Student: The target is the bacterial Pca regulon regulatory protein: MKKIFAFRKKVSFMTVDSKNKVGSLAKGFKVLESFTHAFEALTLSEVCSRSGLDSGTVFRILNTLVDLGYIEKLEETKQFHLTLKVANLGFNAIGRSDIRDLALPILRSLAKRIGETVSFATLEGANMVYLERVRVGLARLGVDIRVGSVIPAYCSAIGQALLAFLPEEELEHVLNLEPDFREVVPMDKDEIPVMEQLKSIKAKGYILKRSSFNSSLTVLALPVFDRDRYPIGAISVVVPSIRISEDELFIKAFDSMTETSEKLSRAINVSGSATSAI

The starting minibinder is: MSEEELKETLEELGEILIEQGFTDPKEIQEILEWVYVLWGIFKFKGKSKSFEKYLAEIIEIFKNNEPEESLDKVQELIENNPELKEMNEKAGGF

Predicted structure:
């Protein structure tokens, strides 16, 4: 399984991907996703550079997105920026999930107890989506991650903590999906022994490792189960590797994280939130 | 820059922070950890030379300013440098 994400889609004939996709739509999302907090307003040339698309293609897509109201052009600077119409899509997707409301106070208690940054995330397709995060530390220096941030599940500690407990057929399906690699590419993406890693996690009940995306960080992650032992999410704690060792993090946090995972599981079950609903 | 070289630079930065009036050991530790984590994301992205440039600017800011002014100027440096701002957003994210 170590090259599962390097394999082409298994279809009967070689052009199924083009027959099943609208390429211009995919390019449209590359253009939309060129705009980030760091790059709020971009010229045509800057969008080309960030999207990897040619100027003719980007020009047509930007004009379409302006017509649809998702992008606005600033005539003074010839820059484009996202409009608030994009935010409505995010609000609809995030929703007012009861699971987020239940999770936040439980995560705050954990963060206060261990004094470290903690997160709760769920699986969407091939990616983990962060639903809640309680930050401890240097907020003043602007180190922040947004609710709704996305990371590949197969290679992230928080993703692997969930994937290790998926039923085998469902795990196979997830591992055959293409993750979002736009902002994060693991160091050795075609040599990751995913199935061996997941087997070890399933036996231990947790994962403790250096982050695949920043070796300066150590991550401890555990699954969160529903009443039927289905993994509905995962929690993680993240610390700078220079401050404490993996063993020290485990001693510091593991018992509290286990308790928190159980509290989340109980809170979800009491609310009546069905696993199919999340 | 190697992790060993970074650790030496962090010791020097710690001394500079104390000399310039930072009195809270936790705040000093958080600043040093922030630089360490920032180094990690720049290294991961293959941008170690860019990191060295920003690190030199960060150190100069702390050398030449009182604590509150230093933090404000570091925030301005982040805001005025899109590459640094992007890396900073990702540094503690995962």
């Amino acid at each position: 399984m170590k090259k599962i994400f390097a394999f082409r889609k298994k279809v009967s004939f070689m052009t199924v991907d083009s027959k099943n996709k609208v390429g211009s739509l995919a390019k449209g999302f590359k253009v939309l996703e060129s705009f980030t907090h760091a790059f709020e307003a971009l010229t045509l040339s800057e969008v080309c550079s960030r999207s990897g698309l040619d100027s003719g293609t980007v020009f047509r897509i930007l004009n379409t997105l302006v017509d649809l109201g998702y992008i606005e052009k600033l005539e003074e600077t010839k820059q484009f920026h996202l409009t608030l119409k994009v935010a409505n899509l995010g609000f609809n997707a995030i929703g007012r999930s009861d699971i987020r409301d239940l999770a936040l106070p439980i995560l705050r208690s954990l963060a206060k107890r261990i004094g470290e940054t903690v997160s709760f995330a769920t699986l969407e397709g091939a990616n983990m989506v962060y639903l809640e995060r309680v930050r401890v530390g240097l907020a003043r220096l602007g180190v922040d991650i947004r609710v709704g941030s996305v990371i590949p599940a197969y290679c992230s500690a928080i993703g692997q903590a969930l994937l290790a407990f998926l039923p085998e057929e469902e795990l196979e399906h997830v591992l055959n999906l293409e993750p979002d690699f736009r902002e994060v590419v693991p160091m050795d993406k075609d040599e990751i022994p995913v199935m061996e890693q997941l087997k070890s996690i399933k036996a231990k009940g947790y994962i403790l490792k250096r982050s695949s995306f920043n070796s300066s960080l150590t991550v401890l992650a555990l699954p969160v189960f529903d009443r039927d032992r289905y993994p509905i999410g995962a929690i993680s704690v993240v610390v700078p590797s220079i401050r404490i060792s993996e063993d020290e993090l485990f001693i510091k946090a593991f018992d509290s994280m286990t308790e928190t995972s159980e509290k989340l599981s109980r809170a979800i079950n009491v609310s009546g939130s069905a696993t199919s609903a999340i | 820059m190697s992790e060993e070289e970074l650790k030496e630079t962090l010791e020097e930065l710690g001394e500079i922070l104390i000399e310039q009036g930072f009195t809270d050991p936790k705040e000093i530790q958080e600043i040093l950890e922030w630089v360490y984590v920032l180094w990690g994301i720049f290294k991961f992205k293959g941008k170690s030379k860019s990191f060295e440039k920003y690190l030199a600017e960060i150190i100069e800011i702390f050398k030449n300013n009182e604590p509150e002014e230093s933090l404000d100027k570091v925030q301005e440096l982040i805001e005025n440098n899109p590459e640094l701002k992007e890396m900073n957003e990702k540094a503690g994210g995962f």

Tutor: Every structure and outcome here is a computed prediction, not a measurement.

Student: The first variant changes the binder by Glu30Trp, Val37His and Gln75Trp. Glu30 rests against target Gly137 and Leu138, Val37 against target Leu217 and Pro240, and Gln75 hydrogen-bonds to the backbone of target Arg140. What happens?

Tutor: It scores far below the starting design, which remains the incumbent. No reliable binding arrangement emerges. Three larger side chains may crowd the interface, but the blame cannot be divided.

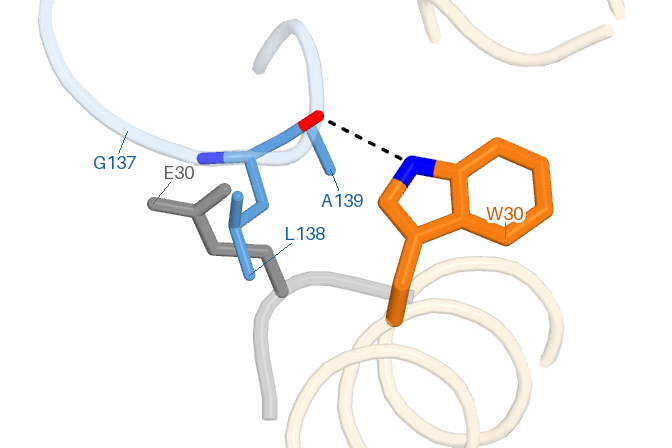
Glu30Trp is shown near target Gly137, Leu138 and Ala139, with the old side chain gray, the new one orange and target residues blue. Throughout, dashed lines are the polar contacts of just the one model drawn; the text follows the consensus of the predictions, so the two can differ.

Student: What about Glu33Phe, Trp34Tyr and Phe44Met in helix 2? Glu33 forms a salt bridge with target Arg243, Trp34 touches target Leu138 and Leu141, and Phe44 meets target Pro186 and Phe213.

Tutor: Predicted binding is weaker. Tyr34 keeps both leucines, but Phe33 lies against target Ile242 and Arg243 without the charge pairing, and Met44 retains only Phe213. Either loss could contribute.

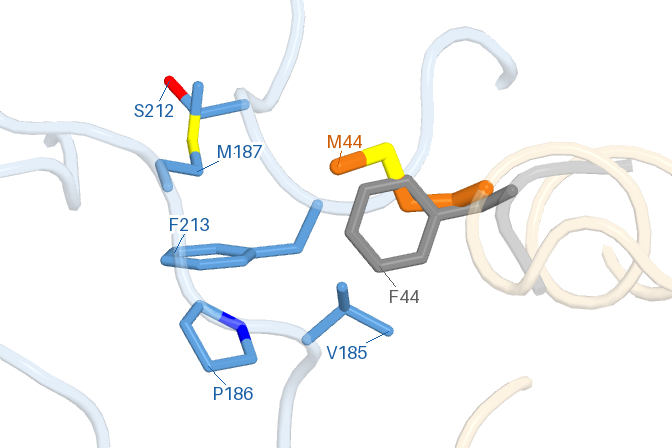
Phe44Met is shown with target Val185, Pro186 and Phe213.

Student: Glu68, in binder helix 4, pairs with the charge of target Arg140. How does Glu68Val fare?

Tutor: It scores about level with the incumbent and is not kept. Val68 makes no lasting target contact, so the salt bridge seems dispensable, perhaps because binder Asp72 also pairs with that arginine.

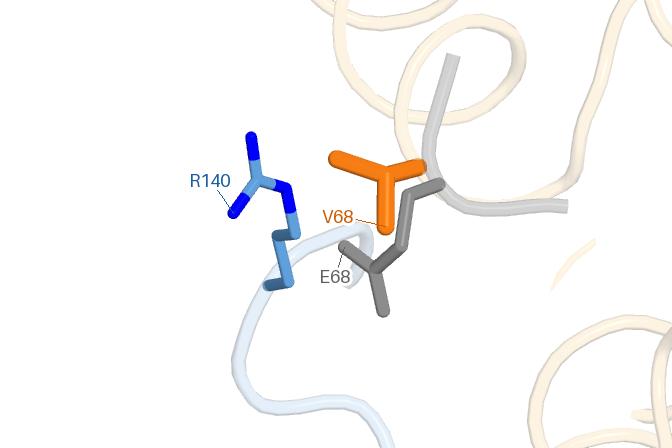
Glu68Val is shown beside target Arg140.

Student: And replacing the same salt-bridging residue through Glu68Pro?

Tutor: Predicted binding is again essentially unchanged, so the incumbent stays. Pro68 only grazes target Arg140, while binder Glu27 gains a salt bridge to it, possibly compensating. Proline often disrupts helices but appears tolerated here.

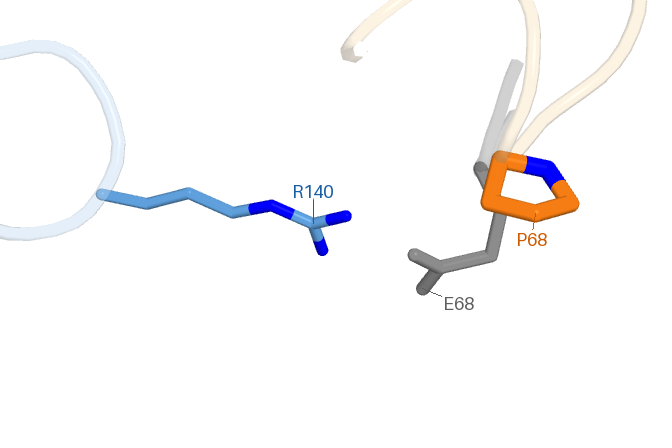
Glu68Pro is shown beside target Arg140.

Student: Next come Leu71Trp, Pro82Val and Ala91Gln, in helices 4 and 5. Leu71 touches target Arg140, Pro82 touches target Phe39, and the backbone of Ala91 hydrogen-bonds to target Asn214.

Tutor: This variant roughly ties in silico and is set aside. Trp71 reaches target Leu141 as well as Arg140, Val82 keeps Phe39, and Gln91 trades the hydrogen bond for contact with target Val143. Gains and losses may cancel.

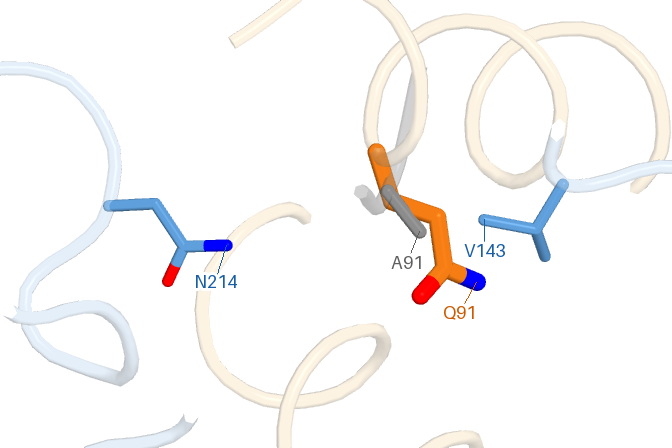
Ala91Gln is shown with target Val143 and Asn214.

Student: Lys7, in binder helix 1, leans on target Ile242. What does Lys7Val do?

Tutor: It makes little difference to predicted binding, and Lys7 stays. The shorter valine hardly reaches the isoleucine, suggesting that this contact contributes little.

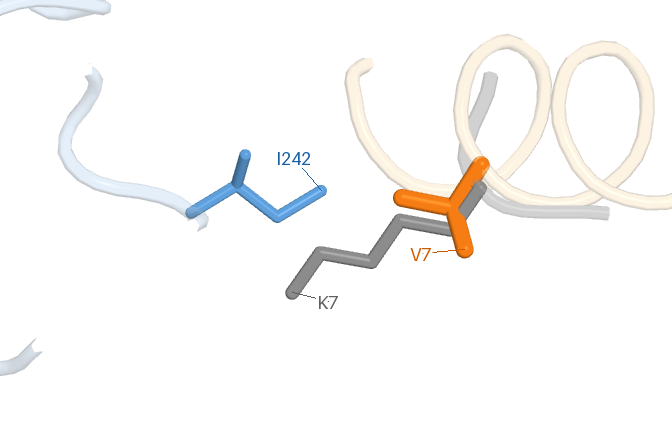
Lys7Val is shown near target Ile242.

Student: Gln29, in helix 2, just brushes target Arg243. How about Gln29Glu?

Tutor: That is predicted to destabilize the complex. An acid near an arginine might look attractive, but Glu29 remains in marginal contact and forms no salt bridge. Binder Glu89 loses contact with target His37, yet the local contacts do not explain the result.

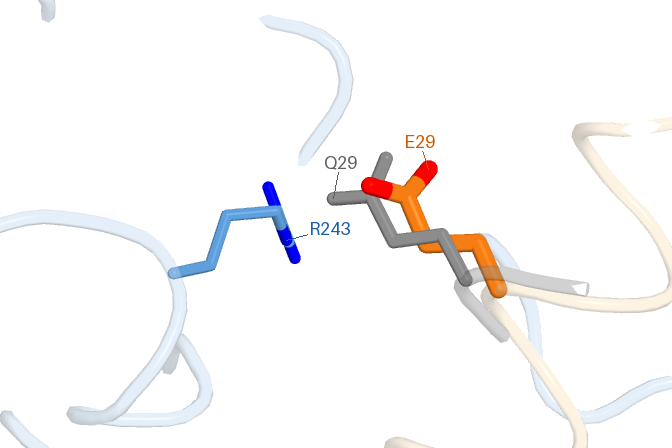
Gln29Glu is shown near target Arg243.

Student: The binder's terminal Phe94 sits against target Tyr130, Ile151, Val184 and Phe213. What follows from Phe94Val?

Tutor: It outperforms the incumbent in silico and replaces it. Val94 settles against target Val219 and Val238, both in strands, and its backbone hydrogen-bonds to that of target Ala157. The smaller hydrophobic side chain probably lets the tail sit where the ring cannot fit.

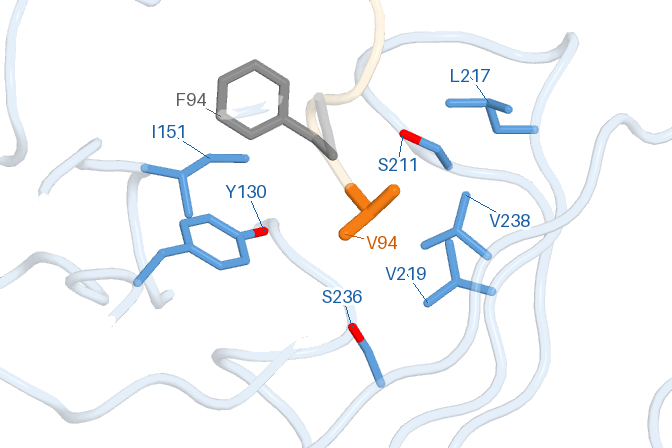
Phe94Val is shown among target Tyr130, Ile151, Val219 and Val238.

Student: With Val94 in place, consider Glu33Gln, Tyr36Phe and Glu89Asp. Glu33 pairs with target Arg243, Tyr36 contacts target Ser216, Ser241 and Ile242, and Glu89 scarcely reaches target Asp144.

Tutor: This is expected to be a far weaker binder. Gln33 holds the arginine by a hydrogen bond instead of a salt bridge, Phe36 loses Ser241, and Asp89 touches target Val143. Binder Asp72 also loses its bridge to target Arg140. The missing charge or hydroxyl may matter, though neither is isolated.

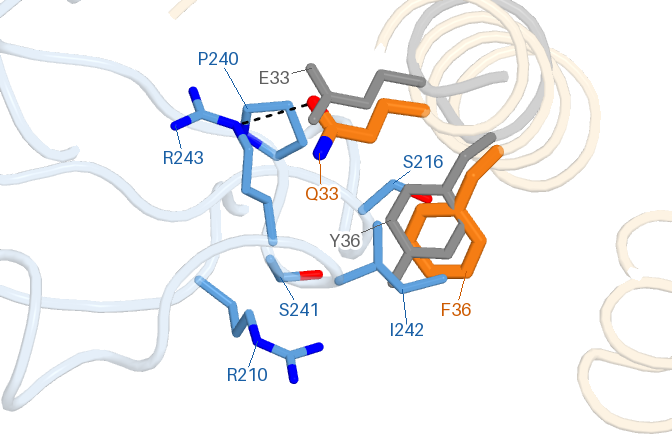
Tyr36Phe and Glu33Gln are shown with target Ser216, Ser241, Ile242 and Arg243.

Student: Binder Val37 now nestles among target Val143, Leu217 and Pro240, with a backbone hydrogen bond to target Asn214. What about Val37Asn?

Tutor: It scores below the incumbent. Asn37 keeps the backbone bond and adds a hydrogen bond to target Ser216, but gives up the nonpolar contacts. A polar bond apparently cannot replace hydrophobic packing here.

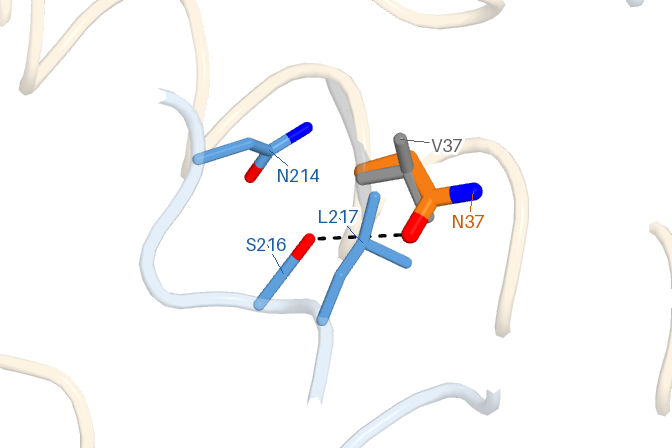
Val37Asn is shown near target Asn214, Ser216 and Leu217, with the old binder overlaid on the new pose.

Student: How do Glu11Lys, Gln29Arg and Gly92Trp fare together? Glu11 has no stable target contact, Gln29 brushes target Arg243, and Gly92, ending helix 5, skims target Val143, Asp144, Ile145 and Leu217.

Tutor: They are predicted to stabilize the complex, and all three carry forward. Trp92 lies against target Thr117, Arg135, Leu217 and Pro240, with a backbone hydrogen bond to target Arg133. Lys11 stays out of steady contact, while Arg29 touches target Arg243 despite their like charges. The indole plausibly fills space that glycine leaves empty, but its share cannot be separated from the others.

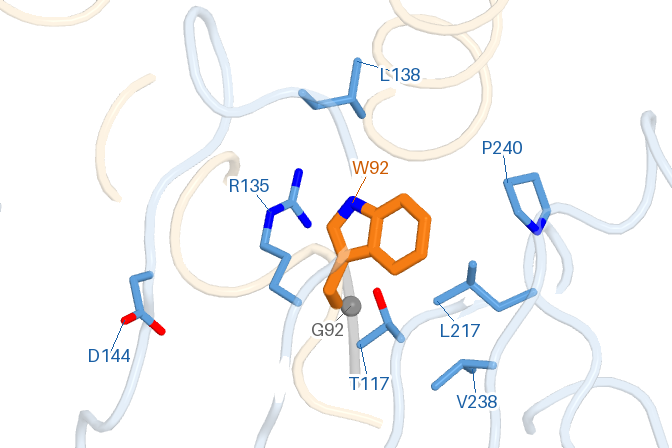
Gly92Trp is shown among target Thr117, Arg135, Leu217 and Pro240.

Student: Now take Tyr36Gln, Phe44Met and Glu86Asp. Tyr36 touches target Ser216 and Ile242, Phe44 meets target Val185 and Phe213, and Glu86 contacts target Phe39 and pairs with target Arg50.

Tutor: The variant underperforms in silico. Gln36 keeps both neighbors and hydrogen-bonds to the serine, Met44 touches only target Pro186, and Asp86 meets target Ala38 and Phe39 without the salt bridge. Both variants containing Met44 fall behind, hinting that the ring matters, although each includes other changes.

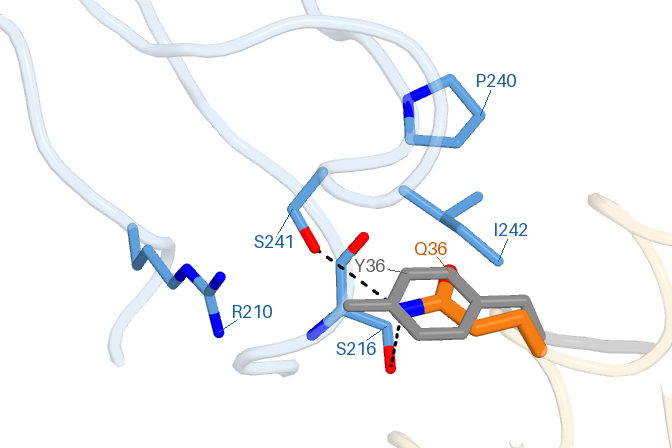
Tyr36Gln is shown with target Ser216, Ser241 and Ile242.

Student: What about Glu68Asp, Glu89Tyr and Gly93Ile? Glu68 pairs with target Arg140, Glu89 hydrogen-bonds to target His37 and touches target Val143, and Gly93, in the tail, grazes target Arg133 and Ile151.

Tutor: Predicted binding is stronger, making this the incumbent. Asp68 preserves the salt bridge. Tyr89 spans target His37, Val143 and Ile145 and hydrogen-bonds to target Ser149, while Ile93 meets target Ile145 and Ile151. Covering this hydrophobic patch is a likely reason, though no single change can take the credit.

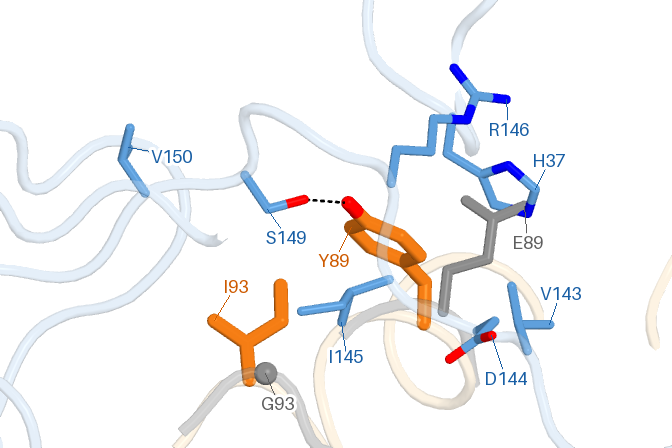
Glu89Tyr and Gly93Ile are shown with target His37, Val143, Ile145 and Ser149.

Student: And Arg29Tyr, Tyr36Ile and Ala91Ser? Arg29 rests on target Arg243, Tyr36 on target Ser216, Ser241 and Ile242, and the backbone of Ala91 bonds to target Asn214.

Tutor: That variant scores far below the incumbent. Ser91 keeps the backbone bond, but Tyr29 has no persistent contact and Ile36 retains only Ile242. Binder Glu33 also loses its packing against target Arg243, and binder Ile41 its backbone bond to target Asn214. Helix 2 may be less well seated.

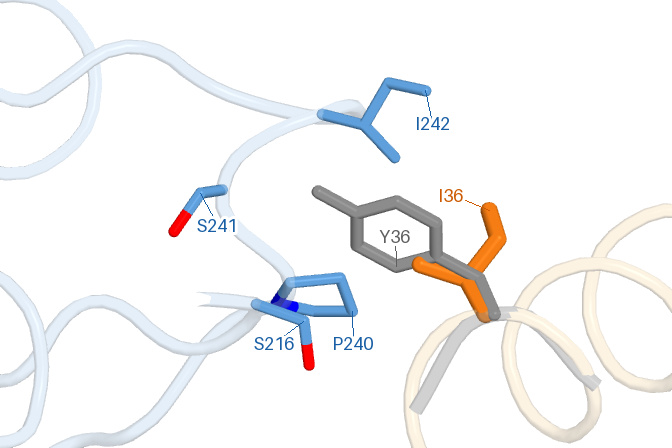
Tyr36Ile is shown with target Ser216, Pro240, Ser241 and Ile242.

Student: Which design is best overall?

Tutor: The one carrying Glu11Lys, Gln29Arg, Glu68Asp, Glu89Tyr, Gly92Trp, Gly93Ile and Phe94Val. Its interface is confidently modelled, and it is expected to be a far stronger binder than the start. Its sequence is: MSEEELKETLKELGEILIEQGFTDPKEIREILEWVYVLWGIFKFKGKSKSFEKYLAEIIEIFKNNEPDESLDKVQELIENNPELKEMNYKAWIV

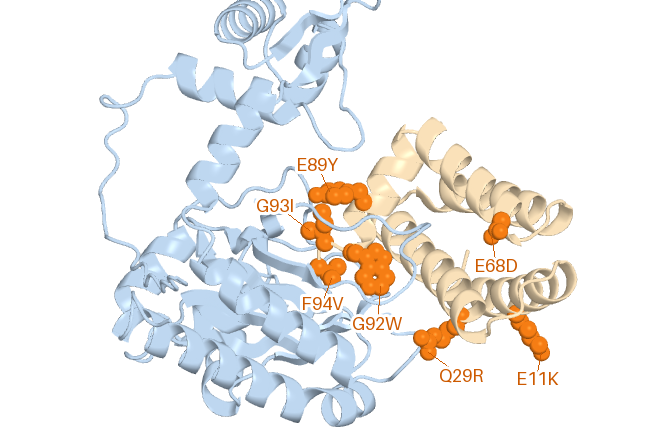
The final complex is shown with the target pale blue, the binder pale orange and side chains that differ from the start as orange spheres.

Student: So what does this target want from a binder?

Tutor: The predictions favor a well-fitted hydrophobic C-terminal end. The clearest case is a small branched residue at binder position 94, against target Val219 and Val238. Grouped changes also support tyrosine at 89, tryptophan at 92 and isoleucine at 93, covering target Ile145, Ile151, Leu217 and Pro240.

In binder helix 2, they favor nonpolar Val37 and, less certainly, an acid at 33 for target Arg243, tyrosine at 36 for target Ser241 and Ile242, and an aromatic ring at 44 for target Phe213. Binder positions 7 and 68 appear tolerant. The predictions argue against a polar residue at 37, glutamate at 29, and adding bulk at 30, 37 and 75 together.